User: What surface of the target does the binder cover?

Expert: It covers a run of short strands and connecting loops on an acyltransferase domain from Verrucomicrobiota. However plausible they seem, all structures and binding effects here are computed, not measured.

User: The target's sequence is: MGDNCFINDGVNICCSTEIKIGRDTKIADWVVLYDTDFHEIEPSREVHKERIVIGRNVWIGARAIILPGADIGDHSVIAAGAVVRGHIPPQSVAAGIPAKVIKSFTCDPDWVRK
The starting 69-residue minibinder is: RNYPEIEARRVDEDRIRVEIEFRSGSTFSRTVDVSAPASRPRVERRRLDGYTIDVEAYDGRANITIRRN

This is the structural model for those sequences.
């Protein structure tokens, strides 16, 4: 039944504190979102947790990893395999580990990616 | 394509509220107890608007999967 390969094979939204994802955002296979590090990095330090906010009409490529504190603006593209831990402005393409903006573009605020 | 708006937010030590709103106006809204151990997680599954929504809760976390049917 129904071909699900575009959405959700292996996609995991793991919320410990707060994750928000805007309407029309496309999330490809094997993307993971974690708003917690799960474990302390250093002895006697608190586990880092920080909300994730993803805007509307974002495209997150396959196998991207979205980490605590990620904040992705409307209409942006996260390239496949990228690791996002900070702010990606709207209307931008970001790639790499850690993800960095490689291109910016303009679009109508009401545009929805096909 | 009907890509939903998703919000998951901790409301207290033991609970996370999950809200998913589809373009059609159909909604999934649950407050889930996340205190269960990973060996016996709490699981909720709902079919809605052509999707299957799974929420698995344990160890202070809600794991949300949305699959198109």
């Amino acid at each position: 039944m129904g071909d699900n390969c575009f959405i959700n094979d292996g996609v995991n939204i793991c919320c410990s504190t707060e994750i928000k994802i805007g309407r029309d955002t496309k999330i490809a296979d094997w993307v993971v979102l974690y708003d917690t590090d799960f474990h302390e990095i250093e002895p006697s330090r608190e586990v880092h947790k920080e909300r994730i906010v993803i805007g509307r009409n974002v495209w997150i490529g396959a196998r991207a990893i979205i980490l605590p504190g990620a904040d992705i603006g409307d209409h942006s593209v996260i390239a496949a395999g990228a690791v996002v831990r900070g702010h990606i402005p709207p209307q931008s393409v970001a790639a790499g580990i850690p993800a960095k903006v490689i291109k910016s573009f303009t679009c109508d605020p009401d545009w929805v990616r096909k | 394509r009907n890509y939903p708006e998703i919000e998951a937010r901790r409301v207290d030590e033991d609970r996370i509220r999950v809200e998913i709103e589809f373009r059609s106006g159909s909604t999934f809204s649950r407050t889930v107890d996340v205190s269960a151990p990973a060996s016996r997680p709490r699981v909720e599954r709902r079919r809605l608007d052509g999707y299957t929504i799974d929420v698995e809760a344990y160890d202070g976390r809600a794991n949300i999967t949305i699959r198109r049917n």
How do they meet?

Expert: The binder's first strand makes backbone hydrogen bonds to target T17, I19 and I21, and its sixth strand to target I13 and C15. Each step mutates the incumbent, the best binder so far.

User: What does R10K+I64Y+R67K do?

Expert: Predicted affinity falls. Binder K10 loses arginine's hydrogen bond to the target S16 backbone, which may matter, while Y64 keeps the contacts with target I13.

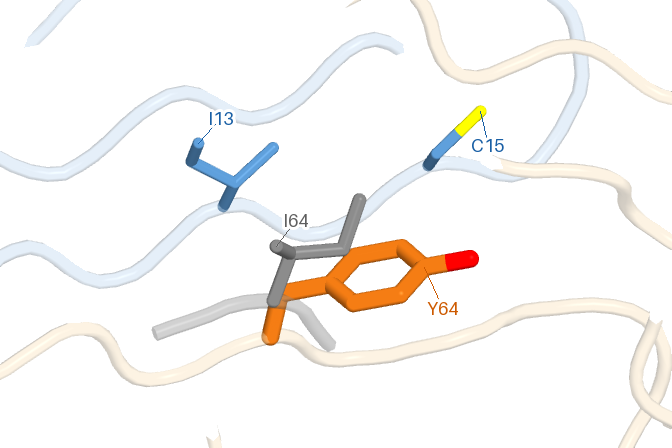
I64Y near target I13 and C15, with the old side chain gray, the new one orange and target residues blue. In every panel, a dashed line is a polar contact in that particular model; the text follows the consensus of the predictions, so the two can differ.

User: And G60V?

Expert: It is about level by the score, so glycine stays. Either residue only grazes target S16 from this loop.

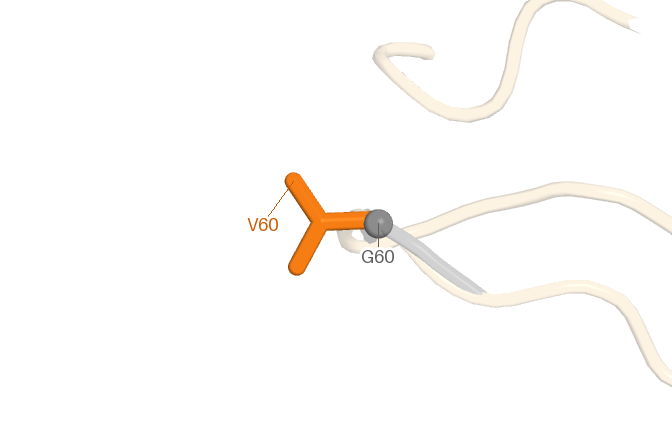
G60V, with no target residue close enough to draw.

User: How about Y3N+I16F+I66K?

Expert: That is a predicted loss. Binder N3 gives up tyrosine's packing against target T25 and K26. F16 adds contact with target T17 and K66 forms a salt bridge with target D3, but these evidently fail to compensate.

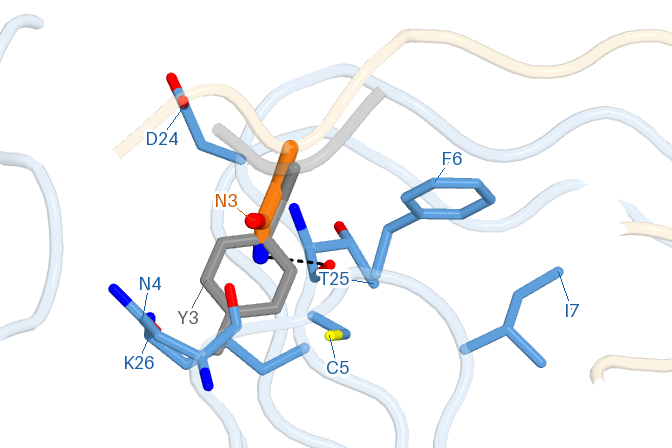
Y3N with target F6, D24, T25 and K26.

User: What about Y3F+I64V+I66L?

Expert: It is predicted to boost binding and becomes the incumbent. The pose shifts, and loop residue 3 leaves target F6, D24 and K26 for V11, I13, I21 and I27, a hydrophobic cluster that plausibly suits a ring without a hydroxyl. Binder V64 keeps its backbone bond to target I13, and L66 adds one to target V11, extending the strand pairing. No mutation can take sole credit.

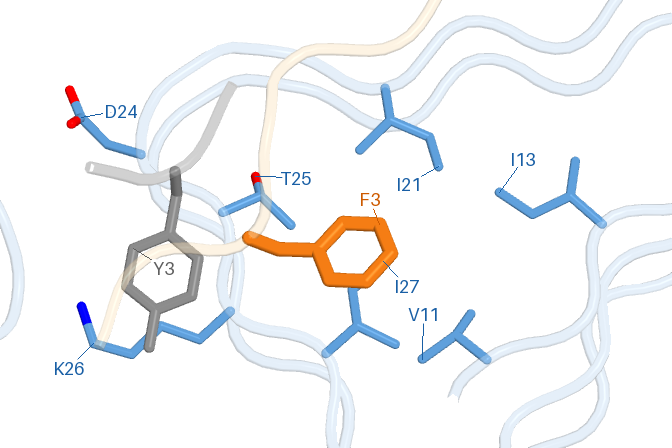
Y3F with target V11, I13, I21 and I27.

User: Next, F3L+V64K?

Expert: Predicted affinity falls steeply. Binder L3 no longer reaches target I13 or I21, and K64 brings a charged side chain against target I13. Both could weaken the hydrophobic contact.

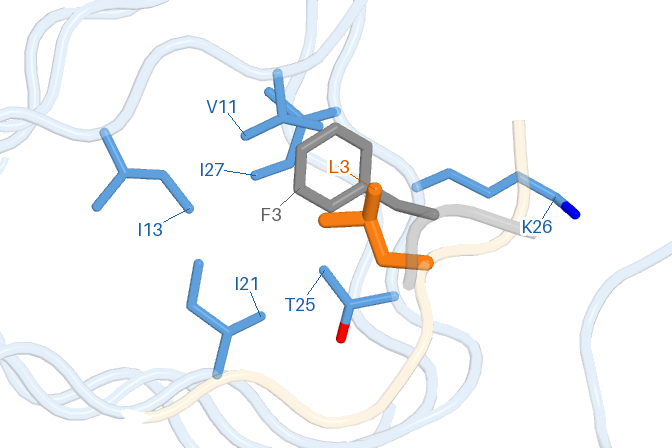
F3L with target V11, I13, I21 and I27.

User: And I6V?

Expert: It is superior by the score and is kept. On the first strand, binder V6 retains its backbone bond and packing with target I21 and now also meets I13. The shorter side chain may let the surfaces settle closer.

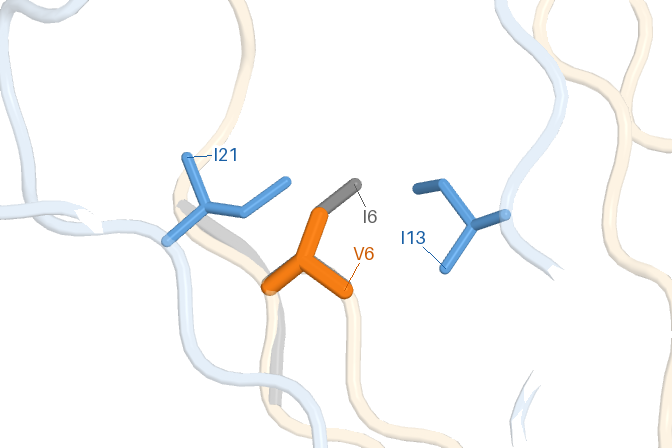
I6V with target I13 and I21.

User: What comes of R9K+Y51A+A62G?

Expert: A large predicted loss. Binder K9 still lies against target E18, but G62 loses the backbone bond to target C15, and the pose shifts. Flexible glycine may loosen the sixth strand, and trimming Y51, which has no lasting target contact, could unsettle the fold.

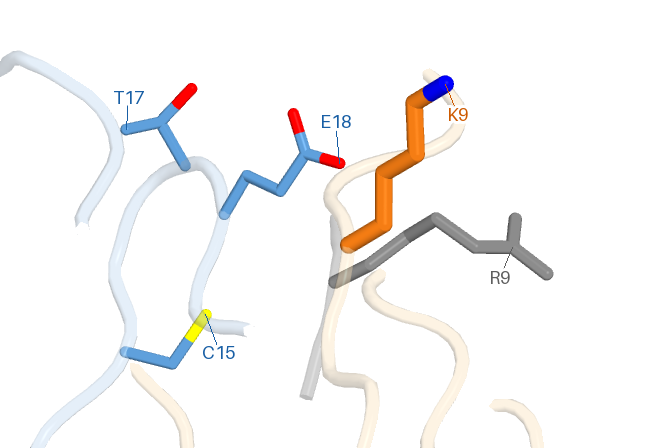
R9K with target C15, T17 and E18.

User: How does F3W+I16V+R68L fare?

Expert: It is far inferior by the score. Binder W3 misses target I13 and I21, perhaps being too bulky for the cluster. V16 keeps only a faint touch on target C15, and position 68 stays clear of the target.

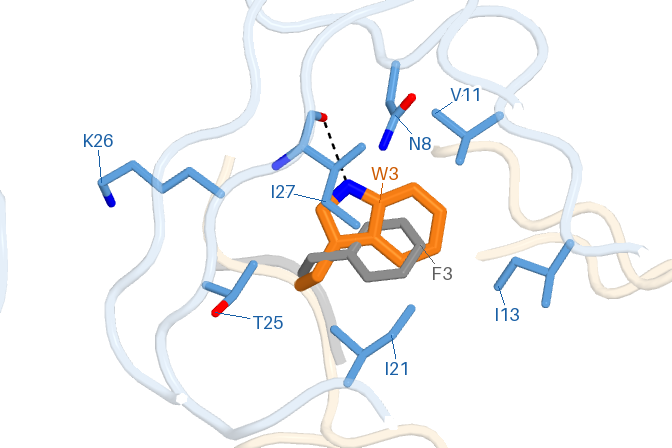
F3W with target N8, V11, I13, I21 and I27.

User: And F3V+R9Y+A62Y?

Expert: This is predicted to diminish binding sharply. Binder V3 leaves the cluster for target K26 and loses its backbone bond to T25. That is the likeliest cause, since both tyrosines keep their predecessors' contacts.

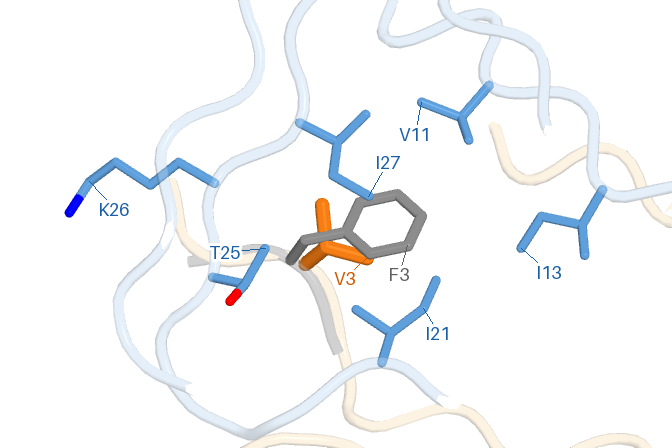
F3V with target V11, I13, I21 and K26.

User: What about F3Y+N63V+R67P?

Expert: Predicted affinity falls. Binder Y3 hydrogen-bonds to the target V11 backbone but loses target I13 and I21. V63 gains packing against target N12 and C14. Binder L66 loses its backbone bond to target V11, possibly because the neighboring proline distorts the strand.

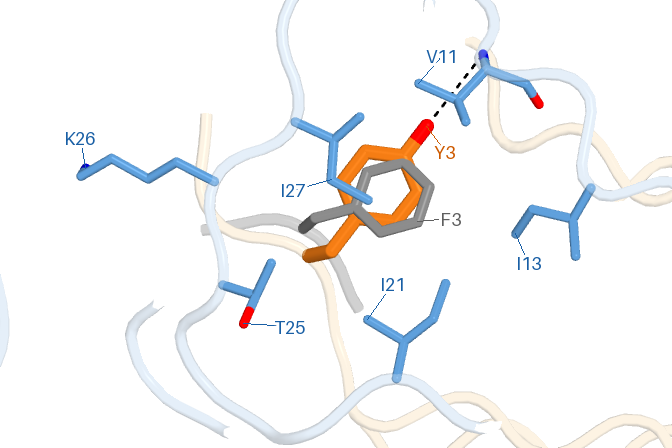
F3Y with target V11, I13, I21 and I27.

User: And T65I?

Expert: Predicted binding holds about steady, so threonine stays. A hydrogen bond to target N12 gives way to packing against it, apparently an even trade.

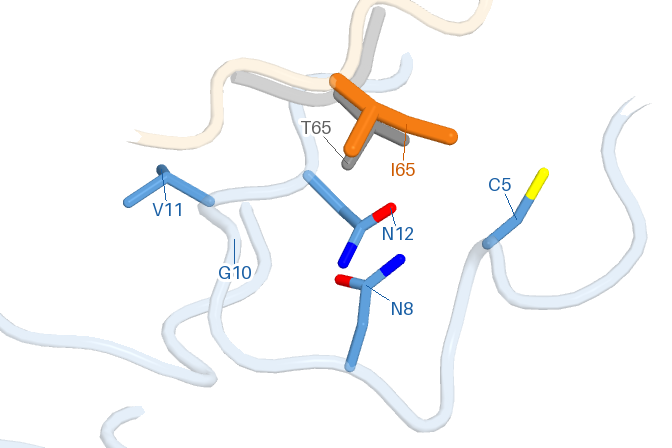
T65I with target V11 and N12.

User: What does I16Q+G60T do?

Expert: It brings a large predicted loss. Binder Q16, on the second strand, gains a hydrogen bond to the target C15 backbone but stops packing against S16. T60 hardly meets the target, so losing the hydrophobic isoleucine is the likelier cause.

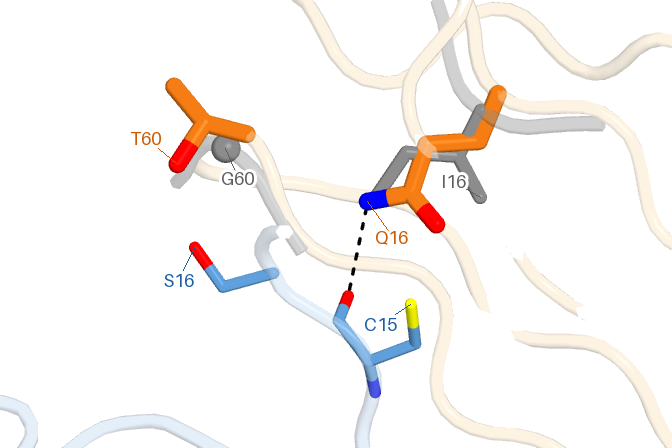
I16Q+G60T with target C15 and S16.

User: How about R1E+L66S+R67K?

Expert: It is inferior by the score. Binder S66 loses the backbone bond to target V11, K67 leaves target D9 and G10, and E1 makes only glancing contact. The pose shifts, and binder F3 loses target V11 and I13, suggesting that the strand's end helps seat the ring.

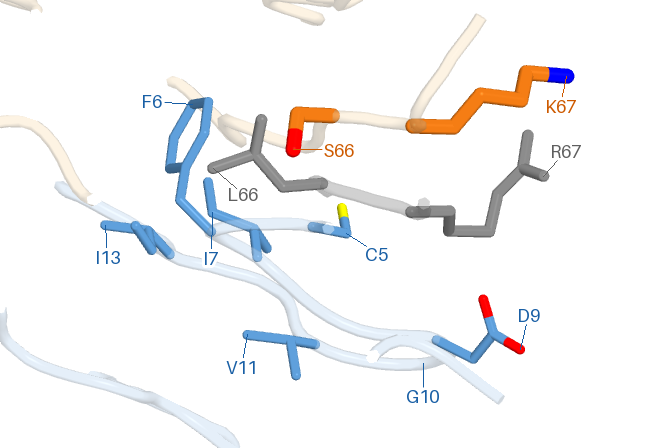
L66S+R67K with target F6, I7, D9, G10 and V11.

User: And E7L+Y51W?

Expert: A predicted gain, and both are carried forward. Binder E7 sits near the like-charged target E18, whereas L7 lies against both E18 and K20. Removing the repulsion probably helps, though W51 could contribute through the fold despite having no lasting target contact.

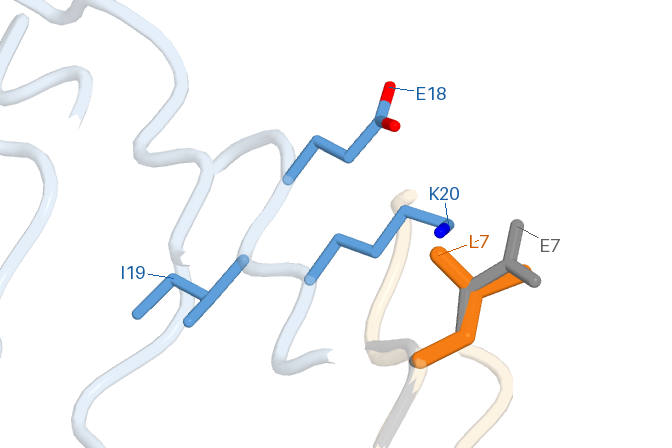
E7L with target E18, I19 and K20.

User: What about R23H+L66M?

Expert: Predicted affinity is essentially unchanged, and the incumbent stands. Binder H23 gives up a salt bridge to target D24, which seems dispensable, while M66 preserves the backbone bond to target V11.

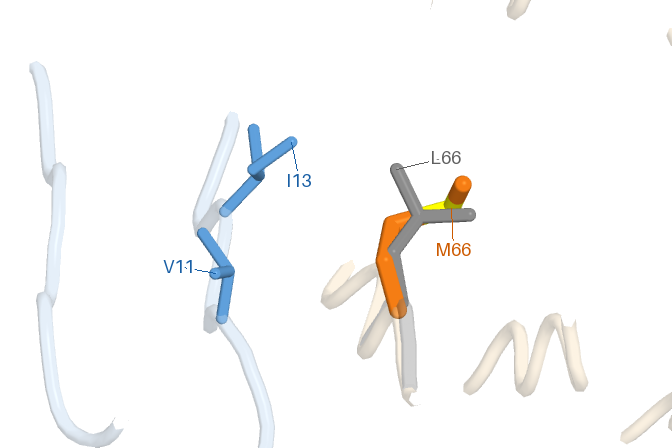
L66M with target V11 and I13.

User: And R9I+R45F+A62L?

Expert: It is far inferior by the score, and the binder cannot be placed reliably. In the incumbent, R9 meets target E18 and A62 pairs with target C15, but there are no trustworthy new contacts to explain the result.

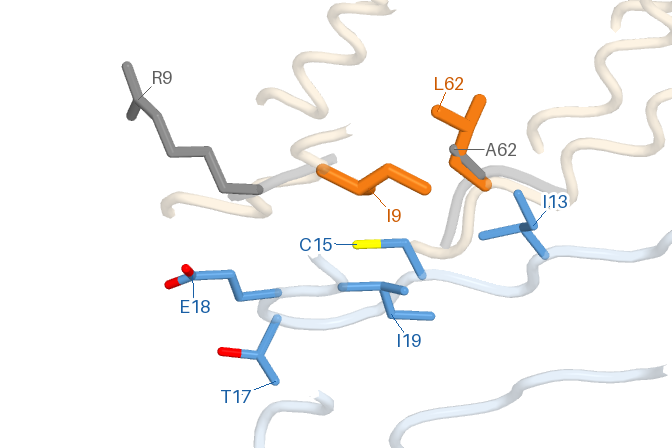
R9I+A62L laid onto the earlier design's pose, with target C15 and E18.

User: What does A8E do?

Expert: It is predicted to diminish binding. Binder E8 keeps the contacts with target C15 and I19, but binder L7 loses target E18. A larger, charged side chain probably fits poorly in this nonpolar spot.

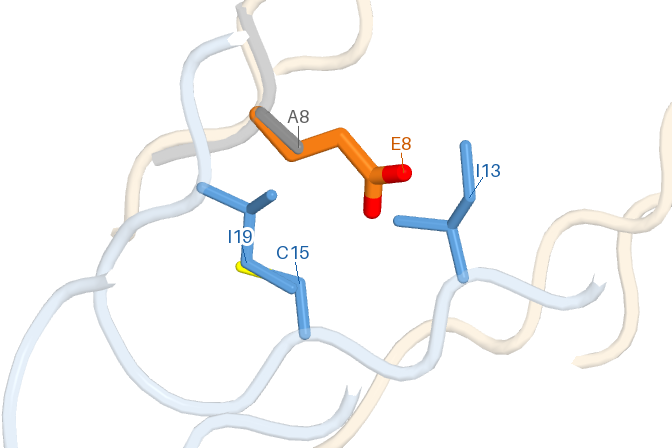
A8E with target I13, C15 and I19.

User: Which design is best overall?

Expert: The one carrying Y3F+I6V+E7L+Y51W+I64V+I66L, far superior to the start by the score and with a confidently predicted interface: RNFPEVLARRVDEDRIRVEIEFRSGSTFSRTVDVSAPASRPRVERRRLDGWTIDVEAYDGRANVTLRRN

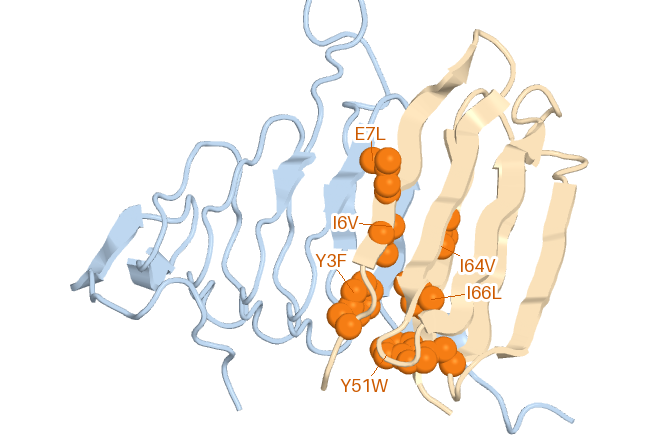
The final complex, with the target pale blue, the binder pale orange and side chains that differ from the start as orange spheres.

User: So what does this target want?

Expert: The predictions favor backbone pairing along two edges: binder 6, 8 and 10 with target I21, I19 and T17, and binder 62, 64 and 66 with target C15, I13 and V11. They favor phenylalanine at binder 3, against target V11, I13, I21 and I27, with compact valine at 6 and alanine at 8. Leucine suits binder 7 beside target E18, isoleucine suits 16 beside target C15 and S16, and leucine or methionine serves at 66. Binder 23, 60 and 65 appear tolerant.

The predictions disfavor glutamate at binder 8. With less certainty, because these mutations come in groups, they also disfavor glutamate at 7, other residues at 3, glutamine at 16, and glycine, proline or a lysine facing target I13 in the sixth strand.